The starting design was an 81-residue minibinder that lay against a nucleotide pyrophosphohydrolase from Erysipelotrichales, meeting it with helix 1, the loop that follows, and helix 3.

Target sequence: MTAFFDKEAIYMQNTVKRFVMQNSLERNEKIWYIDLVSEIGELGKEILKETDYGKKDYALHETSVEEMDDCLFSLLALCCEMNIEAEKALTYAINKYQKRKKCKGDIGSNN

Starting binder sequence: SSLFDIALQLEEKYGPVFFKGDTTDDLKEVIEKLEDAIEDLENNEEFDEDEEERELRQIALDVFRKKLVRKRAKLERRENQ

Modelled complex:
């Protein structure tokens, strides 16, 4: 279950770490937090524009990755500065969600 | 908390630099606005009178400089397509 996500999260975070180091962008976690909040705001403004303020559904197209890239970059850079391994954080969250599903009495179907 | 409040202050003061620049021309305009904001912050001696304003100035510079690096990289990718 977690091996696929673990490898992808490790790869992405190491890529961000190399870019940050190569461009001398090492900062404290305060700065990366502020950057992340601003990038989420920029993405929110784009979603409102693309959906005409909710009047139509969001449609995925080739540039959707570019619209998300700054948010993902900032989050992974923040992880780097906080010494948080994103793959472990994701694994912990998934295990927690799986426990909540079991605690709600959702018994697996034999179908 | 106080970090979220700082982010809101930056968006209020420097809102135009926080647009994505979806077209290549829009992206160039955002880059120019970032460059102008950085130059103004670097040359504005009025911030030297207040420790809180000096800190906010440096935070803005740090944020805008990293945004500028990424926006320029994005522009280069689009122009190499």
């Amino acid at each position: 279950m977690t091996a696929f996500f673990d490898k992808e999260a490790i790869y992405m975070q190491n890529t961000v770490k190399r870019f940050v180091m190569q461009n001398s962008l090492e900062r404290n976690e305060k700065i990366w937090y502020i950057d992340l909040v601003s990038e989420i705001g920029e993405l929110g403004k784009e979603i409102l524009k693309e959906t005409d303020y909710g009047k139509k559904d969001y449609a995925l197209h080739e540039t959707s990755v570019e619209e998300m890239d700054d948010c993902l970059f900032s989050l992974l850079a923040l992880c780097c500065e906080m010494n948080i391994e994103a793959e472990k954080a994701l694994t912990y969250a998934i295990n927690k969600y799986q426990k909540r599903k079991k605690c709600k009495g959702d018994i697996g179907s034999n179908n | 908390s106080s970090l979220f409040d700082i982010a809101l202050q930056l968006e209020e003061k420097y809102g135009p630099v926080f647009f994505k620049g979806d077209t290549t021309d829009d992206l160039k305009e955002v880059i120019e606005k970032l460059e102008d904001a950085i130059e103004d912050l670097e040359n504005n001696e009025e911030f030297d009178e207040d420790e809180e304003e000096r800190e906010l100035r440096q935070i803005a510079l740090d944020v805008f400089r990293k945004k500028l690096v990424r926006k320029r990289a994005k522009l280069e990718r689009r122009e190499n397509q």

The binder's L3, F4, I6, A7, I59 and V63 covered a largely hydrophobic patch formed by target K30, I31, Y33, I34 and V37. Beside it, binder K20, K67, R70 and K71 formed salt bridges with an acidic surface that included target D35, E39, E42 and D70. All structures and changes in binding described here were computed, not measured.

## Candidate 1: I59P

I59P was predicted to destabilize the complex greatly relative to the starting design. Binder I59, in helix 3, had rested against target K30 and I31. Proline offers less hydrophobic bulk and lacks the backbone hydrogen that a helix needs, so it may have disturbed both packing and fold. The variant could not be placed reliably on the target and was dropped.

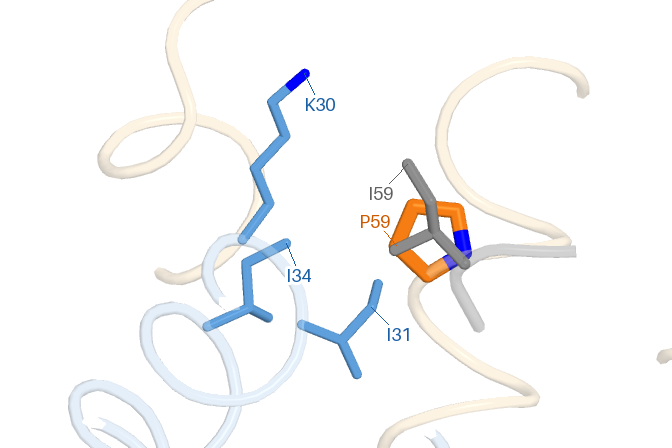
I59P is shown near target K30, I31 and I34, with the old side chain gray, the new one orange and target residues blue. Each close-up shows one of several predicted models, with close polar atoms joined by dashes; the text counts only contacts that most of the models share.

## Candidate 2: I59A and K71R

Together, I59A and K71R sharply weakened predicted affinity, and neither was kept. Alanine suits a helix but removed most of the side chain that had met target K30 and I31. Arginine preserved the charge with which binder K71 had paired with target E42. Lost packing seemed the likelier cause, although no dependable model of the complex emerged.

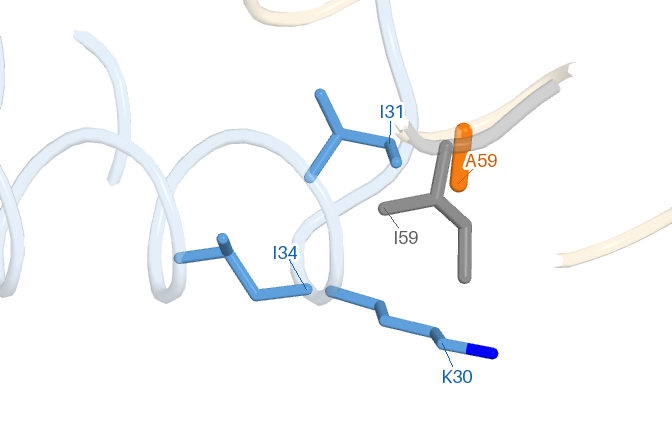
I59A is laid onto the earlier design's pose beside target K30, I31 and I34.

## Candidate 3: E11Y, F18E and F19Y

With E11Y, F18E and F19Y, predicted binding fell steeply, so the starting design remained the running best. Binder E11 had only grazed target K45, and binder F19 had no lasting contact, but F18 in the loop had lain against target S38 and E42. A glutamate there could have repelled E42, though the variant's placement was too uncertain to confirm this.

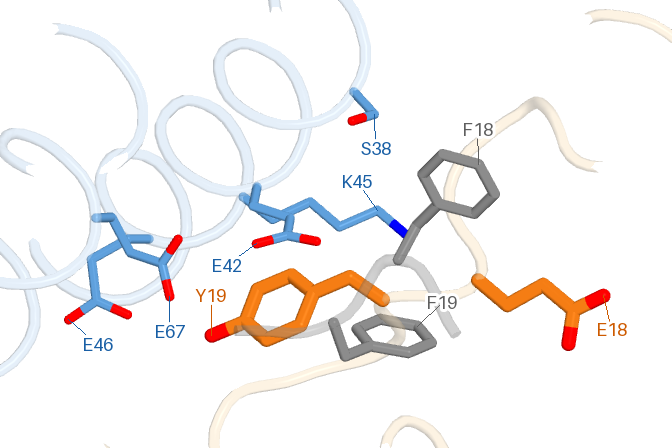
F19Y and F18E are shown with target S38, E42, K45, E46 and E67.

## Candidate 4: L3V and V17R

Computed affinity after L3V and V17R turned out far lower, and both were discarded. Binder L3 had packed against target K30 and Y33, which the shorter valine might not reach. V17, in the binder's loop, had no consistent partner on the target. Without a trustworthy bound structure, the part played by each substitution remained unknown.

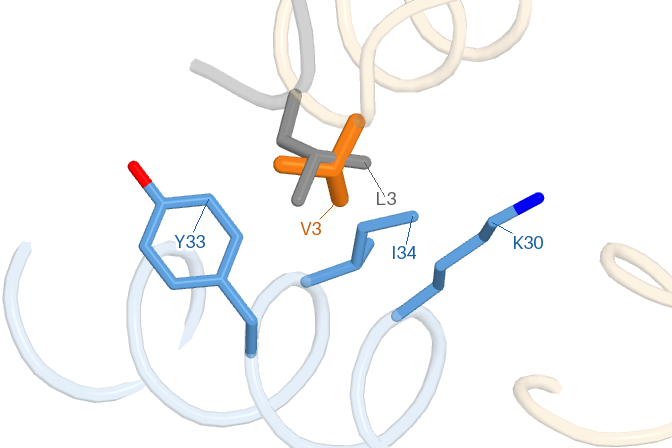
L3V is shown beside target K30, Y33 and I34.

## Candidate 5: K20Y, I59M and R70E

K20Y, I59M and R70E were predicted to leave the binder far less able to bind, and were rejected. Binder K20 had paired with target E39 and D70. Binder R70 had bridged to target D35 and E39, leaned on F73, and hydrogen-bonded to S74 and the backbone of D70. Removing one positive charge and reversing another probably suited this acidic surface poorly, while methionine also altered the side chain facing target K30 and I31. The new contacts could not be established.

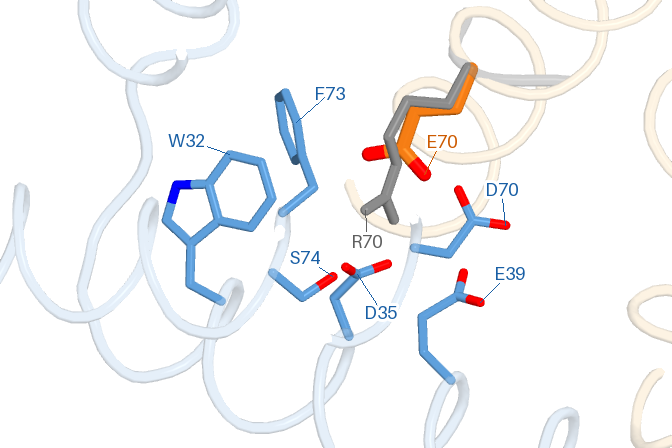
R70E is laid onto the earlier design's pose among target W32, D35, E39, D70, F73 and S74.

## Candidate 6: D62Y

D62Y strongly destabilized the modelled complex and was not retained. In helix 3, binder D62 had formed a salt bridge with target R27 and touched I31. No credible binding arrangement was found for the variant. Tyrosine is neutral and much larger, so lost charge pairing, crowding or both could have been responsible.

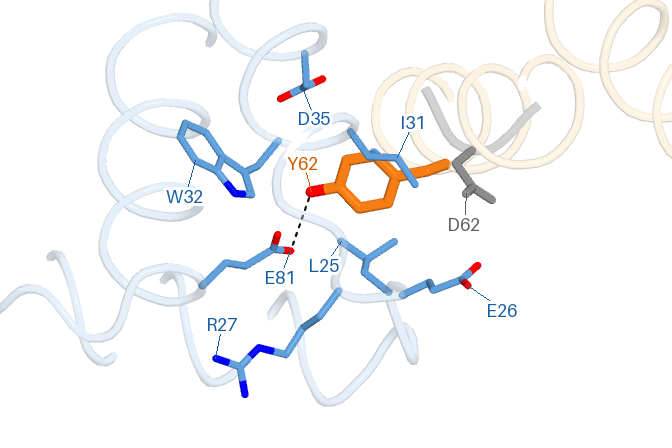
D62Y is shown with nearby target residues, including R27, I31, W32 and D35.

## Candidate 7: K20L, D22R and I59V

The combination of K20L, D22R and I59V greatly weakened predicted affinity and was set aside. Leucine could not reproduce the salt bridges from binder K20 to target E39 and D70, and valine shortened the side chain facing target K30 and I31. Binder D22 had sat near target E46 while pairing with K49, so arginine could have exchanged one repulsion for another. The variant's position on the target remained unresolved.

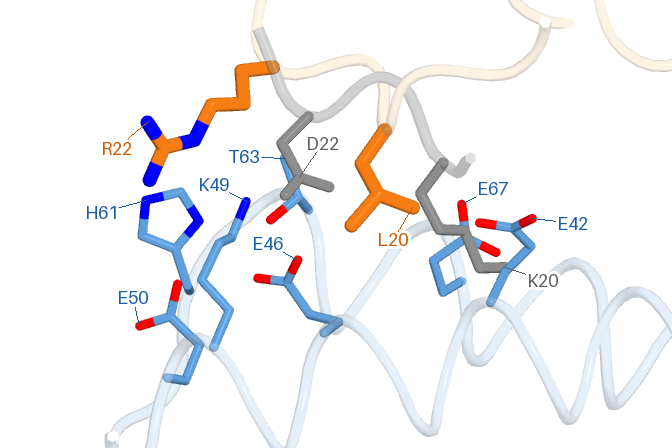
K20L and D22R are shown with target residues including E42, E46, K49 and E67.

## Candidate 8: L3W, F18S and K67N

Predicted binding dropped far below the running best with L3W, F18S and K67N, and none was adopted. Tryptophan added bulk where binder L3 had met target K30 and Y33, and serine removed the ring that had covered target S38 and E42. Asparagine lacked the charge that had linked binder K67 to target D35, E39 and E42. Any of these could have mattered, and no reliable structure distinguished among them.

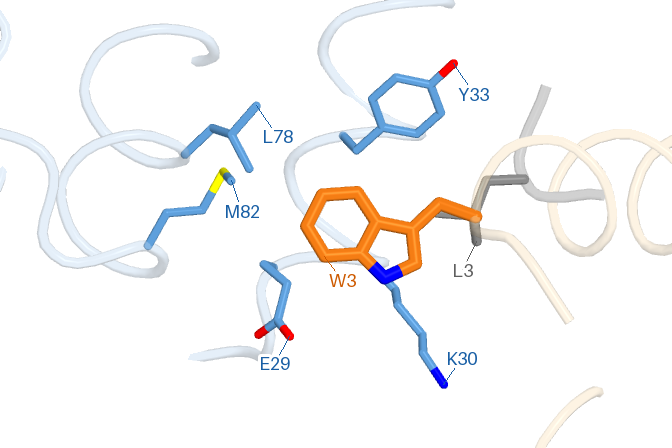
L3W is shown among target E29, K30, Y33, L78 and M82.

## Candidate 9: V63N and R78K

Following V63N and R78K, modelled affinity was much lower, and the running best did not change. Binder V63 had made a hydrophobic contact with target I34, a poor partner for a polar amide. Lysine kept the charge that binder R78 had offered target E66. V63N was therefore the more plausible cause, but it was not tested alone, and the bound geometry was uncertain.

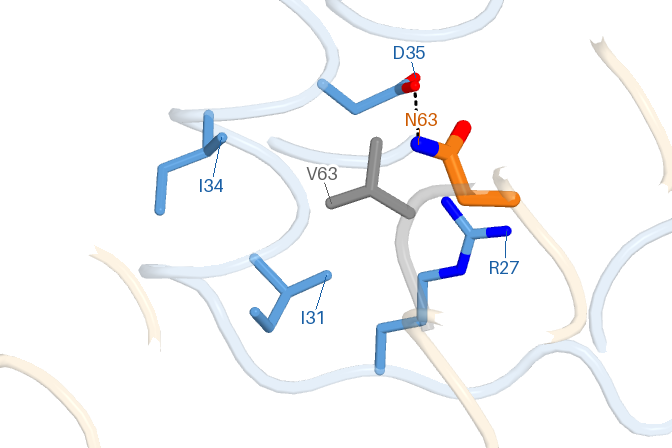
V63N is shown with target R27, I31, I34 and D35.

## Candidate 10: V69T, K74R and R78M

The variant carrying V69T, K74R and R78M was expected to be much less able to bind, and went no further. Threonine introduced a hydroxyl where binder V69 had nestled against target F19, N23 and L25. Arginine conserved the charge of binder K74 near target E66, whereas methionine gave up the salt bridge from binder R78 to that glutamate. No convincing complex was obtained to show which mattered.

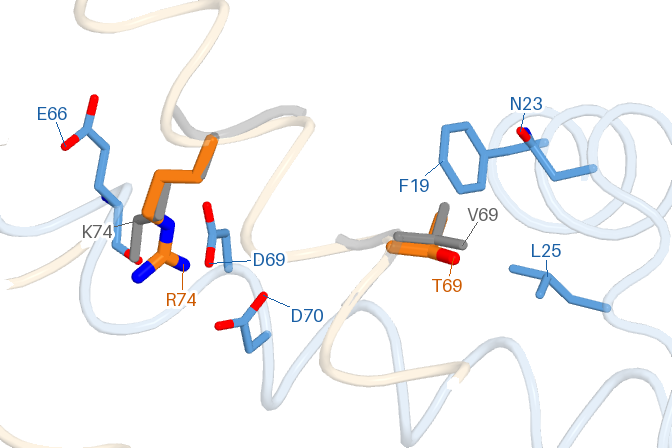
K74R and V69T are laid onto the earlier design's pose near target F19, N23, L25, E66, D69 and D70.

## Candidate 11: F19L

F19L was predicted to stabilize the complex, and this variant became the running best. The binder's phenylalanine had made no persistent contact, while leucine just brushed target E42 and K45. Elsewhere, binder R70 lost its hydrogen bond to the backbone of target D70. These contacts did not readily explain the gain.

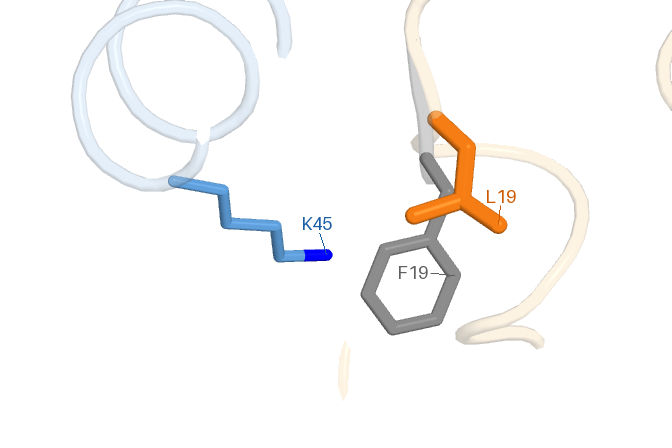
F19L is shown beside target K45.

## Candidate 12: D22K

Added to the F19L design, D22K weakened predicted affinity and was not kept. Binder D22 had paired with target K49, despite lying near the acidic E46 and E67. The lysine engaged neither glutamate and only skimmed target T63. Binder K20 also traded a salt bridge with target E42 for one with D69, and binder K71 gained one with target D70. In this loop, the reversal apparently cost position 22 a partner without supplying another.

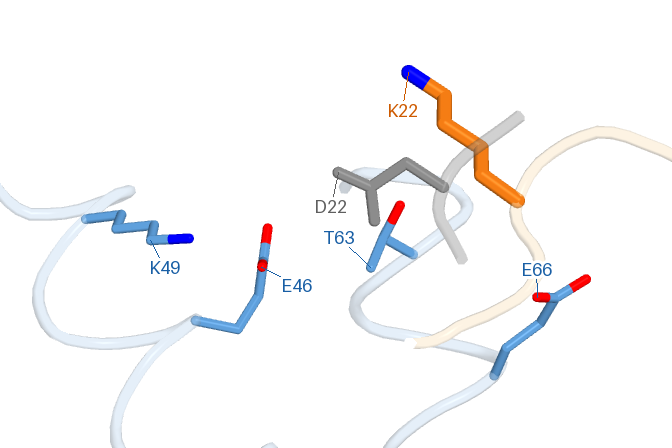
D22K is shown with target E46, K49, T63 and E66.

## Candidate 13: L19P, G21P and K66I

With L19P, G21P and K66I, predicted binding went up, and all three entered the running best. Binder K66 had lain against target R27, I31 and W32, bringing its positive charge close to the arginine. Isoleucine removed that repulsion and fitted against target L25, R27, W32 and D35.

The prolines made only glancing contacts, P19 with target E42 and P21 with target T63 and E66, but may have stiffened the loop. Among other shifts, binder R70 regained its backbone hydrogen bond, binder K20 and K67 lost salt bridges to target E42, and binder E11 came close to that like charge. The gain could not be assigned to any one substitution.

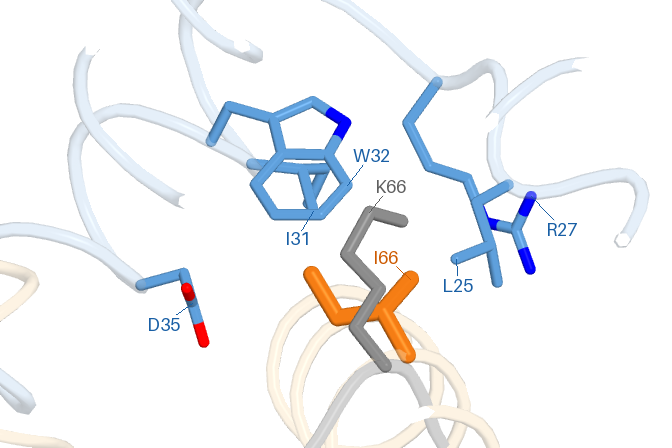
K66I is shown among target L25, R27, I31, W32 and D35.

## Candidate 14: F4L

Predicted affinity following F4L turned out about the same, so the running best kept F4. Both side chains reached from helix 1 to target V37, suggesting that this contact did not require an aromatic ring. Binder K20 lost its salt bridge with target E39 without an evident net cost.

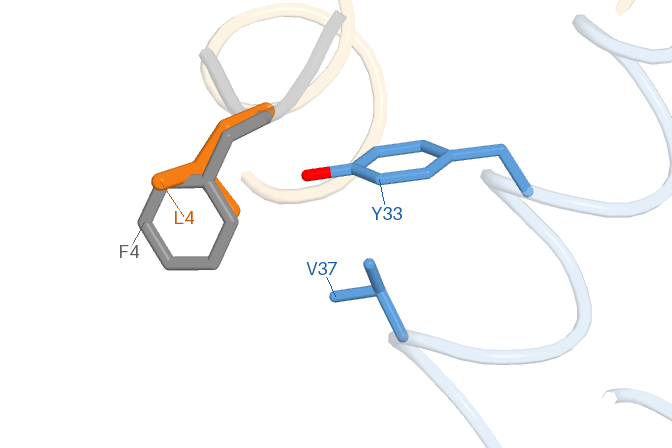
F4L is shown beside target Y33 and V37.

## Candidate 15: A7L and I66A

A7L and I66A were predicted to leave the binder far less able to bind, and both were rejected. Alanine at binder position 66 retained only target W32, losing L25, R27 and D35. Leucine at position 7 met target I34 and V37, as alanine had, but binder F4 lost its contact with V37, perhaps through crowding. Polar contacts shifted in both directions. Poorer packing at either site could have accounted for the decline.

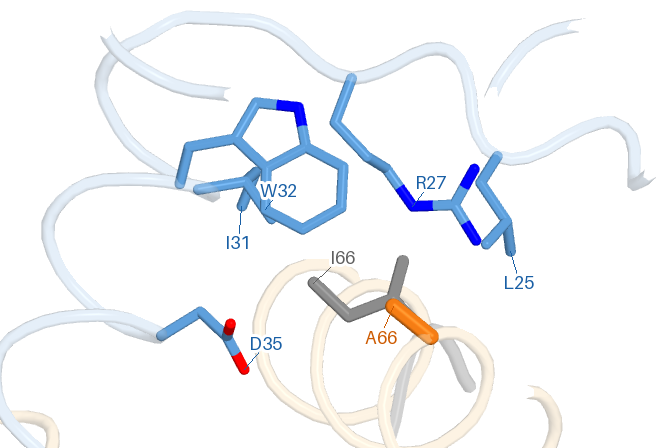
I66A is shown with target L25, R27, I31, W32 and D35.

## Candidate 16: E11K and D22K

E11K and D22K together stabilized the modelled complex and were carried forward. Binder E11 had paired with target K45 while lying near E42. Lysine reversed those relationships, bridging to E42 and touching target S38, at the price of a like charge near K45. Binder K22 gave up the aspartate's pairing with target K49, which stayed close, but now bridged to target E46 and E67. Binder F18 also recovered its contact with target S38.

D22K alone had lowered predicted affinity in candidate 12. The loop prolines may since have positioned the lysine better, or E11K may have supplied the gain.

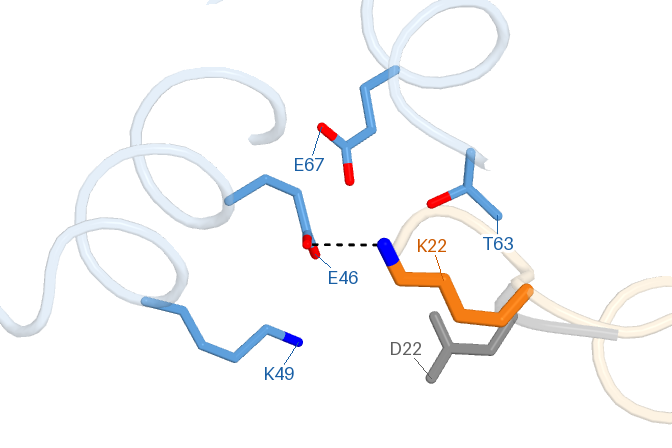
D22K is shown with target E46, K49, T63 and E67.

## The final design and the target's preferences

Candidate 16 was the best design overall, with predicted binding far better than at the start. It carried E11K, F19P, G21P, D22K and K66I.

Final binder sequence: SSLFDIALQLKEKYGPVFPKPKTTDDLKEVIEKLEDAIEDLENNEEFDEDEEERELRQIALDVFRIKLVRKRAKLERRENQ

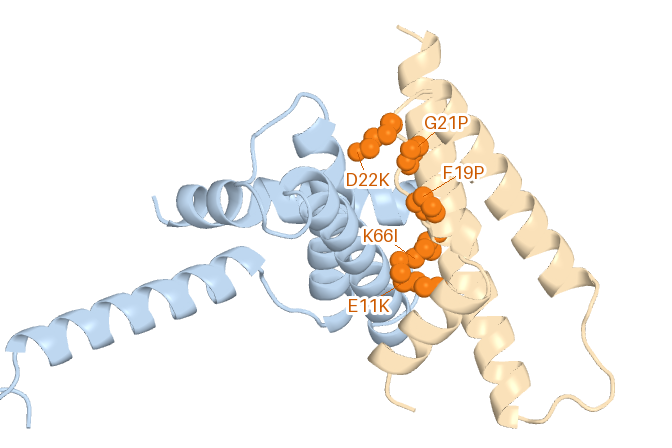
The final complex is shown with the target pale blue, the binder pale orange and the side chains that differ from the start as orange spheres.

The predictions favored a hydrophobic face next to a positively charged one. Binder L3, I6, A7, I59 and V63 covered the target patch from K30 to V37, with either phenylalanine or leucine at position 4. Binder I66 and V69 extended this nonpolar packing toward target L25, and binder F18 covered target S38 and E42. Basic side chains at binder positions 20, 67, 70, 71, 74 and 78 met the target's acidic surface, while acidic E55 and D62 complemented target K30 and R27. Lysines at binder positions 11 and 22 were favored together, with prolines at 19 and 21 already in place.

The predictions disfavored proline at binder position 59, tyrosine at 62, and lysine at 22 on its own in the loop without prolines. Less certainly, because the substitutions came in groups, they also argued against shrinking I59 or I66, resizing L3, enlarging A7, making F18, V63 or V69 polar, and removing the positive charge at binder positions 20, 67, 70 or 78.